Side-chain swaps in an antibody Fv against a GIY-YIG domain-containing protein

The starting design is an antibody Fv that sits across helices and strands of its target, a GIY-YIG domain-containing protein from Bacillota. However plausible they seem, all structures and binding effects here are computed predictions, not measurements.

Target sequence: MKQEGHSPKGTPFYCCQEFIYRKGRISMNYTYILTCADGTFYCGWTNDLDKRLKVHNQGKGAKYTKPRRPVVLSYYEAFETKQEAMSREYAIKHMSRAEKEHLIKKTGFQRTS

Starting design: VH: EVQLQQSGAELVKPGASVKLSCTASGFSTISYYLHWVKQRPEKGLEWIGRIVPYNGDTKYDPKFQDKATITADTSSNTAYLQLSSLTSEDTAVYYCAGQDGTSLDYWGQGTTLTVSS VL: DIQMTQSPASLSASVGETVTITCRASGNINKFLAWYQQKQGKSPQLLVYNANSLEDGVPSRFSGSGSGTQYSLKINSLQPEDFGSYYCQHNVGGRFTFGGGTKLEIK

Predicted structure:
């Protein structure tokens, strides 16, 4: 990961494997924000954050992120259903840049100067 | 400048229904979720459920699935909690709360519901 | 759904003491945990989000910690205004489940 986070605690990837129970597998669905190399944001959803971030940085994630690599995970939320994750993605996509910056700051995910 | 203003206290009889309201200001109507939380006298907080205002989707704690109905009117930035078949166990303060990211950052003042014969 | 067990249920302490309140989750909640303070007669207020991030305006004597299933709120150098109730809450899977609460009385 090359992106410097904007949060004092910048802990970009602690999330995905910790929800898996020993006897039953609970698959979570995530809504996420990436900070691109040009400072713009990309919002998406996935059922596997670690894999999705790798795919974006390999240039196979989205047309928007390909020329804007490297991308850094700056925000995420976890949901029981993909419908919830998709609804949250829609909500976040309608946020202004200032609103997205606020959301990212609130998570403590991003390292900031 | 996010503010949540709740409707006034209610005194109702057992078996009736009641509809409480919460009006938001300073929120984006697309980007925010509203939650309802119950607190019985001298008891803790219980999450009832939440609504996604722009599409009306709801999620409830199973304890409240058959008791509570959450709705919203985006034109007035108002969410509602309807409680049915009221009993003395429904006597409580009911809070609405606004989700900011992954936490409930904004809280209304609470509405006291008293269910008494 | 993931349950929260909060302890202690009540606590008495003197001004200047340090206290710790704990929450245990029945499953891994991956730091998706918040702490709230509720003063008597008032609405809850957010203190800590994502386990260890302080909400703006919250005094630095408050701190959150933990991971996995075990989380704590620590209050250093208790002040008279810290009297009230404290609640943890997870938000995993879009569910917002509260712990049972801790009533903090200051002597």
């Amino acid at each position: 990961m090359k992106q410097e986070g904007h949060s004092p605690k910048g802990t970009p990837f602690y999330c995905c494997q910790e929800f898996i129970y020993r006897k039953g597998r609970i698959s979570m669905n995530y809504t996420y924000i990436l900070t691109c190399a040009d400072g713009t944001f990309y919002c998406g959803w996935t059922n596997d954050l670690d894999k999705r971030l790798k795919v974006h940085n390999q240039g196979k994630g989205a047309k928007y992120t390909k020329p804007r690599r490297p991308v850094v995970l700056s925000y995420y939320e976890a949901f029981e259903t993909k419908q919830e994750a998709m609804s949250r993605e829609y909500a976040i996509k309608h946020m202004s840049r200032a609103e997205k910056e606020h959301l990212i700051k609130k998570t403590g995910f991003q390292r900031t100067s | 400048e996010v503010q949540l203003q709740q409707s006034g206290a209610e005194l109702v009889k057992p078996g009736a229904s009641v509809k409480l309201s919460c009006t938001a200001s300073g929120f984006s109507t697309i980007s925010y979720y509203l939650h309802w939380v119950k607190q019985r006298p001298e008891k803790g907080l219980e999450w009832i459920g939440r609504i996604v205002p722009y599409n009306g989707d709801t999620k409830y704690d199973p304890k409240f699935q058959d008791k509570a109905t959450i709705t919203a009117d985006t034109s007035s930035n108002t969410a509602y909690l309807q409680l049915s078949s009221l009993t003395s166990e429904d006597t409580a303060v009911y809070y609405c709360a606004g989700q900011d990211g992954t936490s409930l950052d904004y809280w209304g003042q609470g509405t006291t519901l008293t269910v008494s014969s | 759904d993931i349950q929260m067990t909060q302890s202690p249920a009540s606590l008495s302490a003197s001004v200047g003491e340090t206290v710790t309140i704990t929450c245990r989750a029945s499953g891994n909640i991956n730091k998706f945990l918040a702490w709230y303070q509720q003063k008597q007669g008032k609405s809850p207020q957010l203190l800590v989000y994502n386990a260890n991030s302080l909400e703006d305006g919250v005094p630095s004597r408050f701190s959150g910690s933990g991971s996995g299933t075990q989380y704590s709120l620590k209050i250093n150098s208790l002040q008279p205004e810290d009297f009230g109730s404290y609640y943890c809450q997870h938000n995993v899977g879009g569910r917002f489940t509260f712990g049972g609460g801790t009533k903090l009385e200051i002597k």

Numbering runs sequentially along each chain. Binder residues are marked heavy or light, and unmarked residues belong to the target.

Heavy R50, heavy K59 and light R95 meet the acidic patch formed by target E80 and E84, while heavy D105 and light E55 form salt bridges with target K106. CDR-H1 and CDR-H2 lie along the mostly helical stretch from S87 to M95, and CDR-L1 rests against the aromatic F19 and Y76. Each step alters the running best, initially this design.

1. Heavy Y54I replaces a CDR-H2 tyrosine that lies against Y90 and hydrogen-bonds to the backbone of S87. This swap within the binding region has a neutral predicted influence on binding and is not kept. Isoleucine makes no steady contact here, which suggests that the tyrosine's interactions are dispensable.

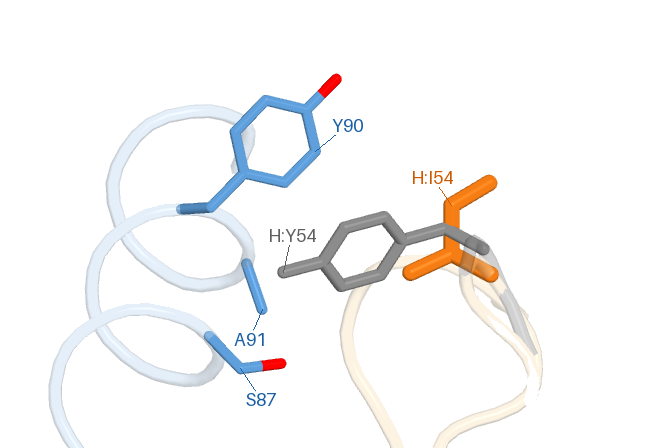
Heavy Y54I near S87, Y90 and A91, with the old side chain gray, the new one orange and target residues blue. These views use one predicted model apiece and draw its polar contacts as dashes; some don't hold up in repeat predictions, and the text doesn't count them.

2. Light G93Q adds a long side chain where a CDR-L3 glycine grazes M28, A78, F79, E80 and E84. The variant's predicted affinity is far lower than that of the running best, which stands. No reliable pose emerges, perhaps because the loop passes too close to the target to accommodate glutamine.

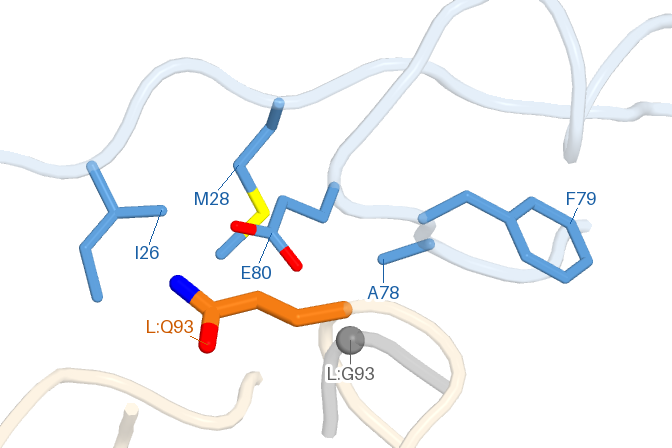
Light G93Q beside target M28, A78, F79 and E80.

3. Heavy R50M/N55T/D100Q alters CDR-H2 and CDR-H3. Heavy R50 forms a salt bridge with E84, heavy N55 hydrogen-bonds to S87, and heavy D100 hydrogen-bonds to H102 while touching K106. Introduced into the binder, these swaps give a severely compromised predicted affinity and are dropped. The complex cannot be modelled with confidence. Methionine cannot form a salt bridge, a plausible cost, but the effects are not separable.

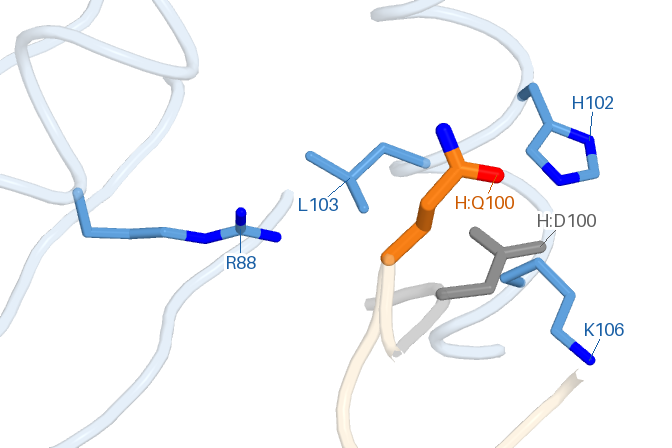
Heavy D100Q, laid onto the earlier design's pose, with target R88, H102, L103 and K106.

4. Light R95T replaces the CDR-L3 arginine that lies along E80 and pairs with its charge. Should the binder carry this swap, its affinity is predicted to fall steeply, so arginine stays. No dependable pose remains. Threonine, short and neutral, presumably offers neither the reach nor the charge that suits E80.

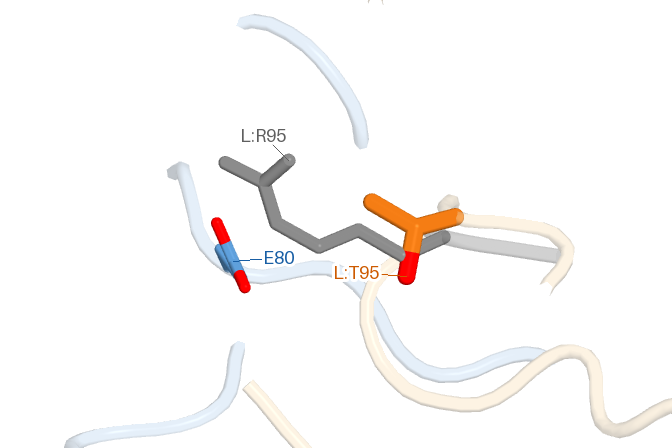
Light R95T and target E80.

5. Light R95D puts an acid in place of the same partner of E80. When it comes to this swap, predicted binding gets far worse, and arginine again stays. The binder's placement is uncertain. Aspartate may repel E80, but neutral threonine also fares badly, so losing arginine could be explanation enough.

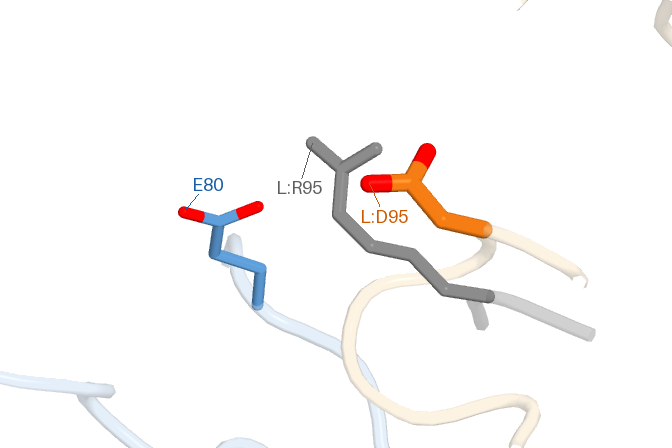
Light R95D and target E80.

6. Light N52D adds a negative charge at a CDR-L2 position with no lasting target contact. Binding is expected to stay level with the running best, which is retained. Aspartate also makes no steady contact, the likely reason it matters little. Nearby, light N50 takes over the hydrogen bond to the K106 backbone from light Y49, which also leaves T107.

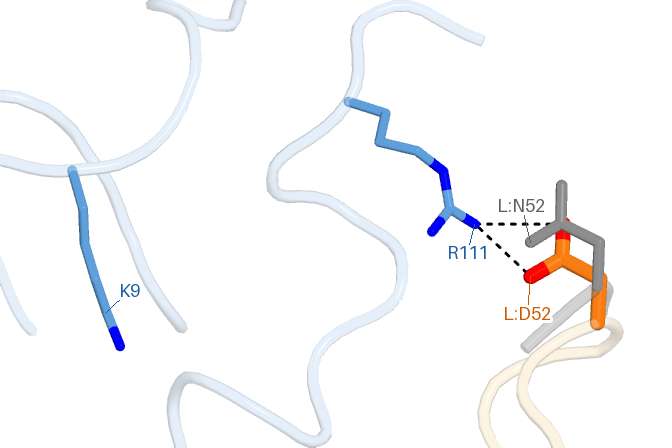
Light N52D with target K9 and R111.

7. Heavy N55T, now alone, replaces the CDR-H2 asparagine that hydrogen-bonds to S87. The swap is predicted to disfavor binding and is discarded. Threonine has no steady partner, heavy T102 loses E77, and light N30 loses its hydrogen bond to Y76. The shorter, branched side chain probably reaches S87 poorly, though the distant losses may also contribute.

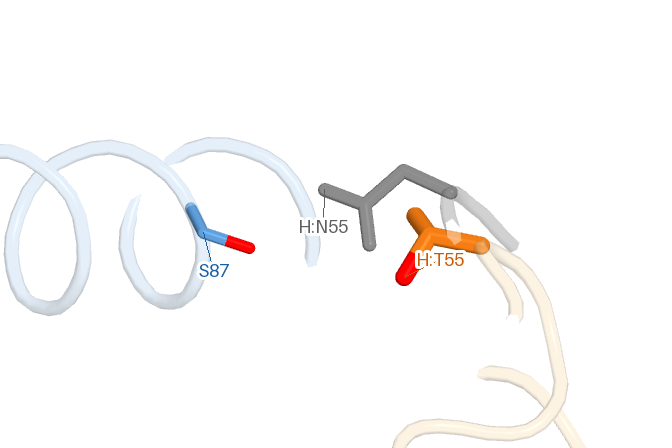
Heavy N55T beside target S87.

8. Heavy S31A removes the hydroxyl from a CDR-H1 serine that touches M95 and hydrogen-bonds through its backbone to R88. The variant's predicted affinity is similar, leaving the running best unchanged. Alanine preserves both interactions, so neither appears to need the hydroxyl. Light Y49 and light N50 rearrange as in step 6.

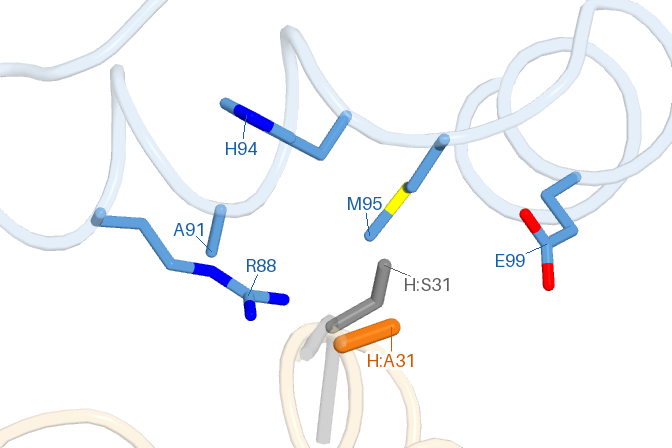
Heavy S31A with target R88, A91, H94 and M95.

9. Heavy Y54I/T102V comes with light N52D. Heavy Y54 contacts S87 and Y90, heavy T102 in CDR-H3 rests against E77, and light N52 has no steady partner. Together the swaps give a badly compromised predicted affinity, and none is kept. There is no trustworthy pose to inspect. Since the other swaps are neutral alone, the cause may be heavy T102V, which removes a hydroxyl beside an acid, or the combination itself.

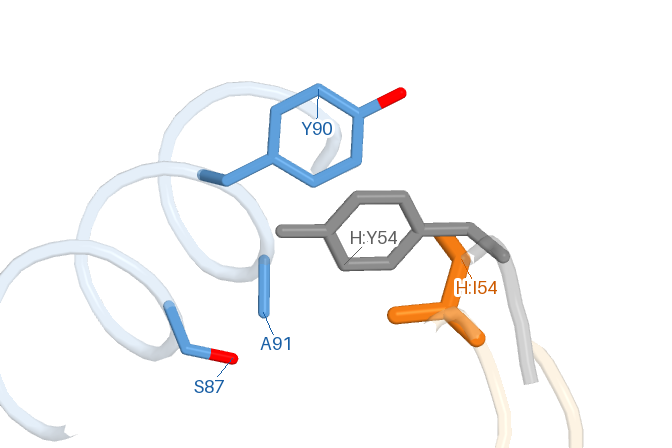
Heavy Y54I with target S87, Y90 and A91.

10. Heavy D100N joins light F32W/Y49W. Heavy D100 contacts H102 and K106, and light F32 in CDR-L1 lies against F19 and Y76. In the framework, light Y49 touches K106 and T107 and hydrogen-bonds to the K106 backbone. Should the binder carry these swaps, its affinity is expected to hold steady, so the running best stands. Heavy N100 only brushes H102 and L103, light W32 extends its contacts to E77 and A78, and light W49 meets K105 and K106 without the hydrogen bond. Light I2 also reaches Y21. Broader packing may offset the lost polar bonds.

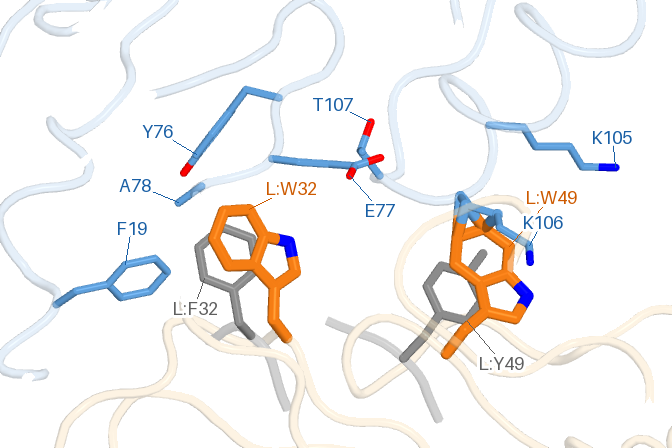
Light F32W/Y49W with target F19, Y76, E77, A78, K105, K106 and T107.

11. Heavy R50Y accompanies light Y49E/S53N. Heavy R50 pairs with E84, light Y49 contacts K106 and T107, and light S53 in CDR-L2 skims G108. With this combination, predicted binding gets much worse, and the swaps are set aside. No convincing complex results. As in step 3, loss of the arginine facing E84 is a possible cause, but so is removal of the ring beside K106.

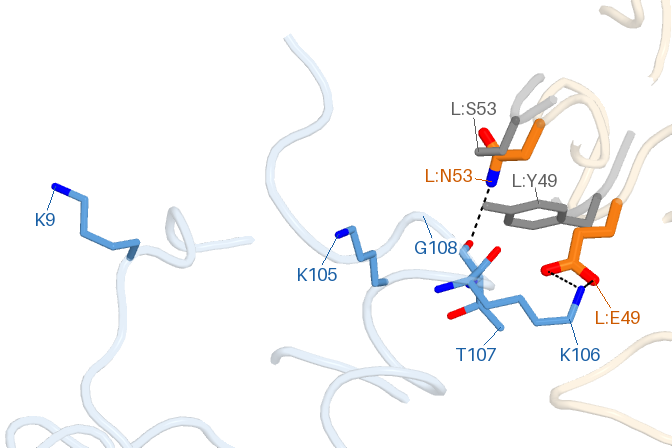
Light Y49E/S53N near target K105, K106, T107 and G108.

12. Heavy I30L moves the branch point of a CDR-H1 side chain that leans on H94. Binding of this variant is expected to stay level with the running best, and isoleucine remains. Leucine has no steady contact, and light Y49 and light N50 rearrange as in step 6. This contact with H94 seems to contribute little.

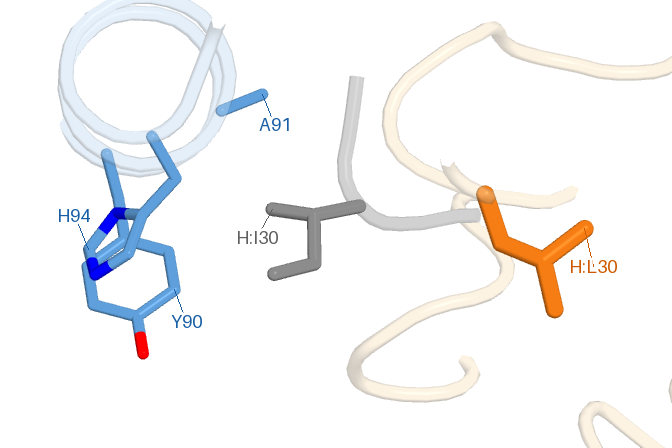
Heavy I30L near target Y90, A91 and H94.

13. Heavy R50D/S103W and light R95K replace the arginines paired with E84 and E80, along with a CDR-H3 serine that has no steady partner. These swaps are predicted to disfavor binding strongly and are not carried forward. The pose is unresolved. Aspartate facing E84 could be repulsive, tryptophan could crowd the loop, and lysine may not reproduce arginine's geometry, but no cause is isolated.

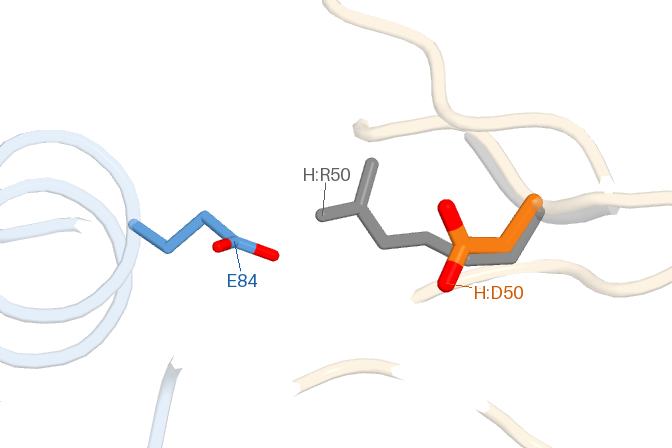
Heavy R50D, laid onto the earlier design's pose, with target E84.

14. Heavy Y54D is combined with light N30L/F32Y. Heavy Y54 contacts S87 and Y90, both light residues touch F19, and Y76 meets light N30 through a hydrogen bond and light F32 through packing. Predicted affinity is far lower than for the running best, which stays. Without a credible pose, contacts cannot explain the drop, although leucine necessarily gives up the amide's hydrogen bonding.

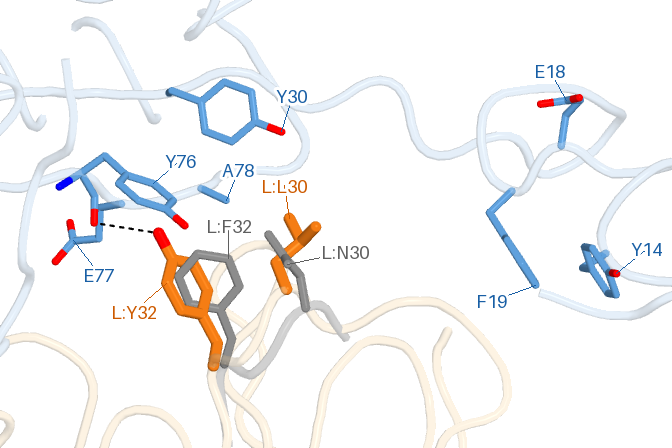
Light N30L/F32Y with target E18, F19, Y76, E77 and A78.

15. Heavy D100H places an imidazole ring where the CDR-H3 aspartate hydrogen-bonds to H102 and touches K106. Introduced into the binder, it gives an improved predicted affinity, and this variant becomes the running best. The pose shifts: the backbones of heavy H100 and heavy G101 hydrogen-bond to R88, and heavy T102 meets Y75. Heavy S31 gives up its bond to R88, and light Y49 loses its K106 hydrogen bond and T107 contact. The gain may come from reseating CDR-H3, since removing the charge with asparagine, albeit among other swaps, brings none in step 10.

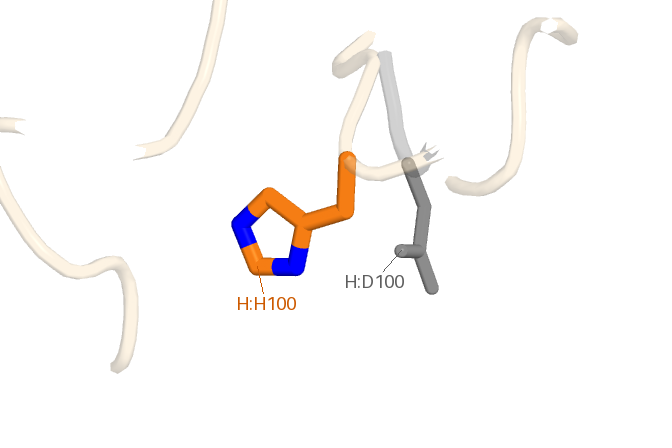
Heavy D100H, with the old binder laid onto the new pose.

16. Heavy L34M/Y54I/N55D is made with heavy H100 in place. Heavy L34 in CDR-H1 has no steady target contact, heavy Y54 meets S87 and Y90, and heavy N55 hydrogen-bonds to S87. Should the binder carry these swaps, its affinity is predicted to fall, so they are dropped. In a shifted pose, heavy M34 still lacks a partner, heavy I54 touches Y90, and heavy D55 keeps the S87 bond. Heavy H100 gains L103, and light Y49 and light E55 gain bonds to K106, while heavy T102 loses Y75. These contacts do not readily explain the decline.

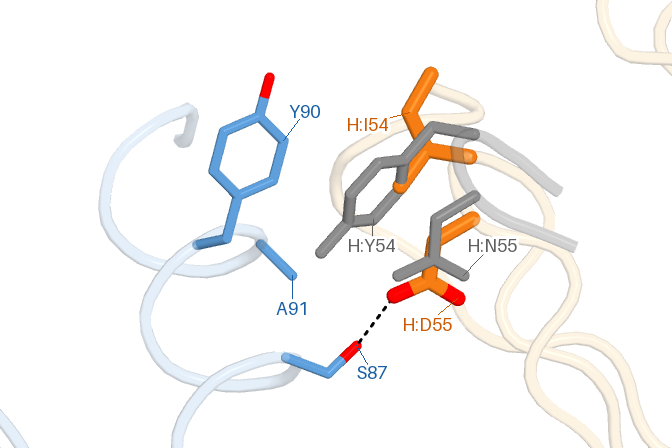
Heavy Y54I/N55D beside target S87, Y90 and A91.

17. Heavy Y33F comes with light N30D/G93S. In the running best, heavy Y33 in CDR-H1 lies against R88 and hydrogen-bonds to its backbone. Light N30 touches E18 and F19 and hydrogen-bonds to Y76, while light G93 bonds to A78, backbone to backbone. When it comes to this set, predicted binding gets far worse, and the running best stands. No pose is well supported. Crowding at light position 93 would agree with step 2, but an acid beside E18 or the missing tyrosine hydroxyl could also matter.

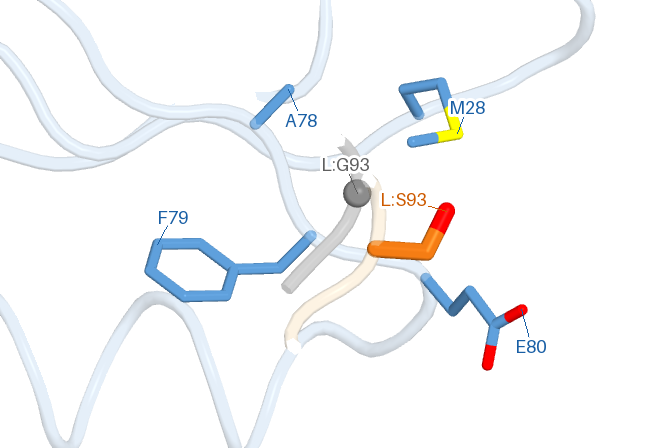
Light G93S with target M28, A78, F79 and E80.

18. Heavy Y32N/V52L/Y54I changes heavy Y32 in CDR-H1 and heavy V52 in CDR-H2, neither in steady contact, along with the tyrosine that meets S87 and Y90. Binding is expected to increase greatly relative to the running best, and all three swaps are kept. The pose shifts, bringing heavy L52 against S87 and A91 and heavy I54 against Y90, A91 and H94, while heavy N32 grazes R88 and M95. Heavy S31 regains its R88 bond, touches A91 and hydrogen-bonds to the A91 backbone. Heavy I30 leaves Y90 and H94, and heavy Y33 loses its hydrogen bond to R88. The aliphatic side chains plausibly fit together around the small, nonpolar A91. Heavy Y54I is neutral alone in step 1, and no single swap can take the credit.

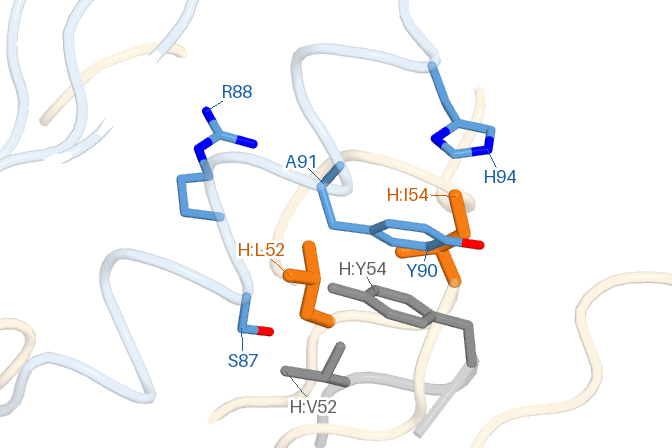
Heavy V52L/Y54I with target S87, R88, Y90, A91 and H94.

The best design overall carries heavy Y32N/V52L/Y54I/D100H. It is predicted to bind far better than the start, with moderate confidence in the modelled interface.

Final design: VH: EVQLQQSGAELVKPGASVKLSCTASGFSTISNYLHWVKQRPEKGLEWIGRILPINGDTKYDPKFQDKATITADTSSNTAYLQLSSLTSEDTAVYYCAGQHGTSLDYWGQGTTLTVSS VL: DIQMTQSPASLSASVGETVTITCRASGNINKFLAWYQQKQGKSPQLLVYNANSLEDGVPSRFSGSGSGTQYSLKINSLQPEDFGSYYCQHNVGGRFTFGGGTKLEIK

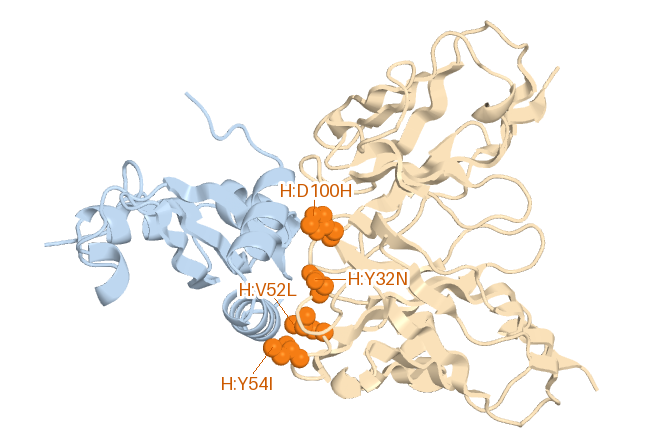
The final complex, with the target pale blue, the binder pale orange and side chains that differ from the start as orange spheres.

Against this target, the predictions favor complementary charges: heavy R50, heavy K59 and light R95 facing E80 and E84, and heavy D105 and light E55 facing K106. The evidence is most direct for light R95, since heavy R50 is replaced only in combinations and the others are never varied.

Along the helix bearing S87 and A91, the predictions favor aliphatic side chains at heavy 52 and 54, in the company of heavy N32, and asparagine at heavy 55 to hydrogen-bond to S87. Heavy S31, heavy Y33 and heavy D57 support this surface. Histidine is preferred to aspartate at heavy 100, where it finally nestles against H102, L103 and K106 and bonds to the H102 backbone. Aromatic rings at light 32 and 49 cover Y76 and K106.

Conservative swaps at heavy 30, heavy 31 and light 52 appear tolerated in the starting pose. The predictions argue against neutralizing or reversing the arginines at the acidic patch, placing threonine at heavy 55, or adding a side chain at light G93, where the loop runs close to the target.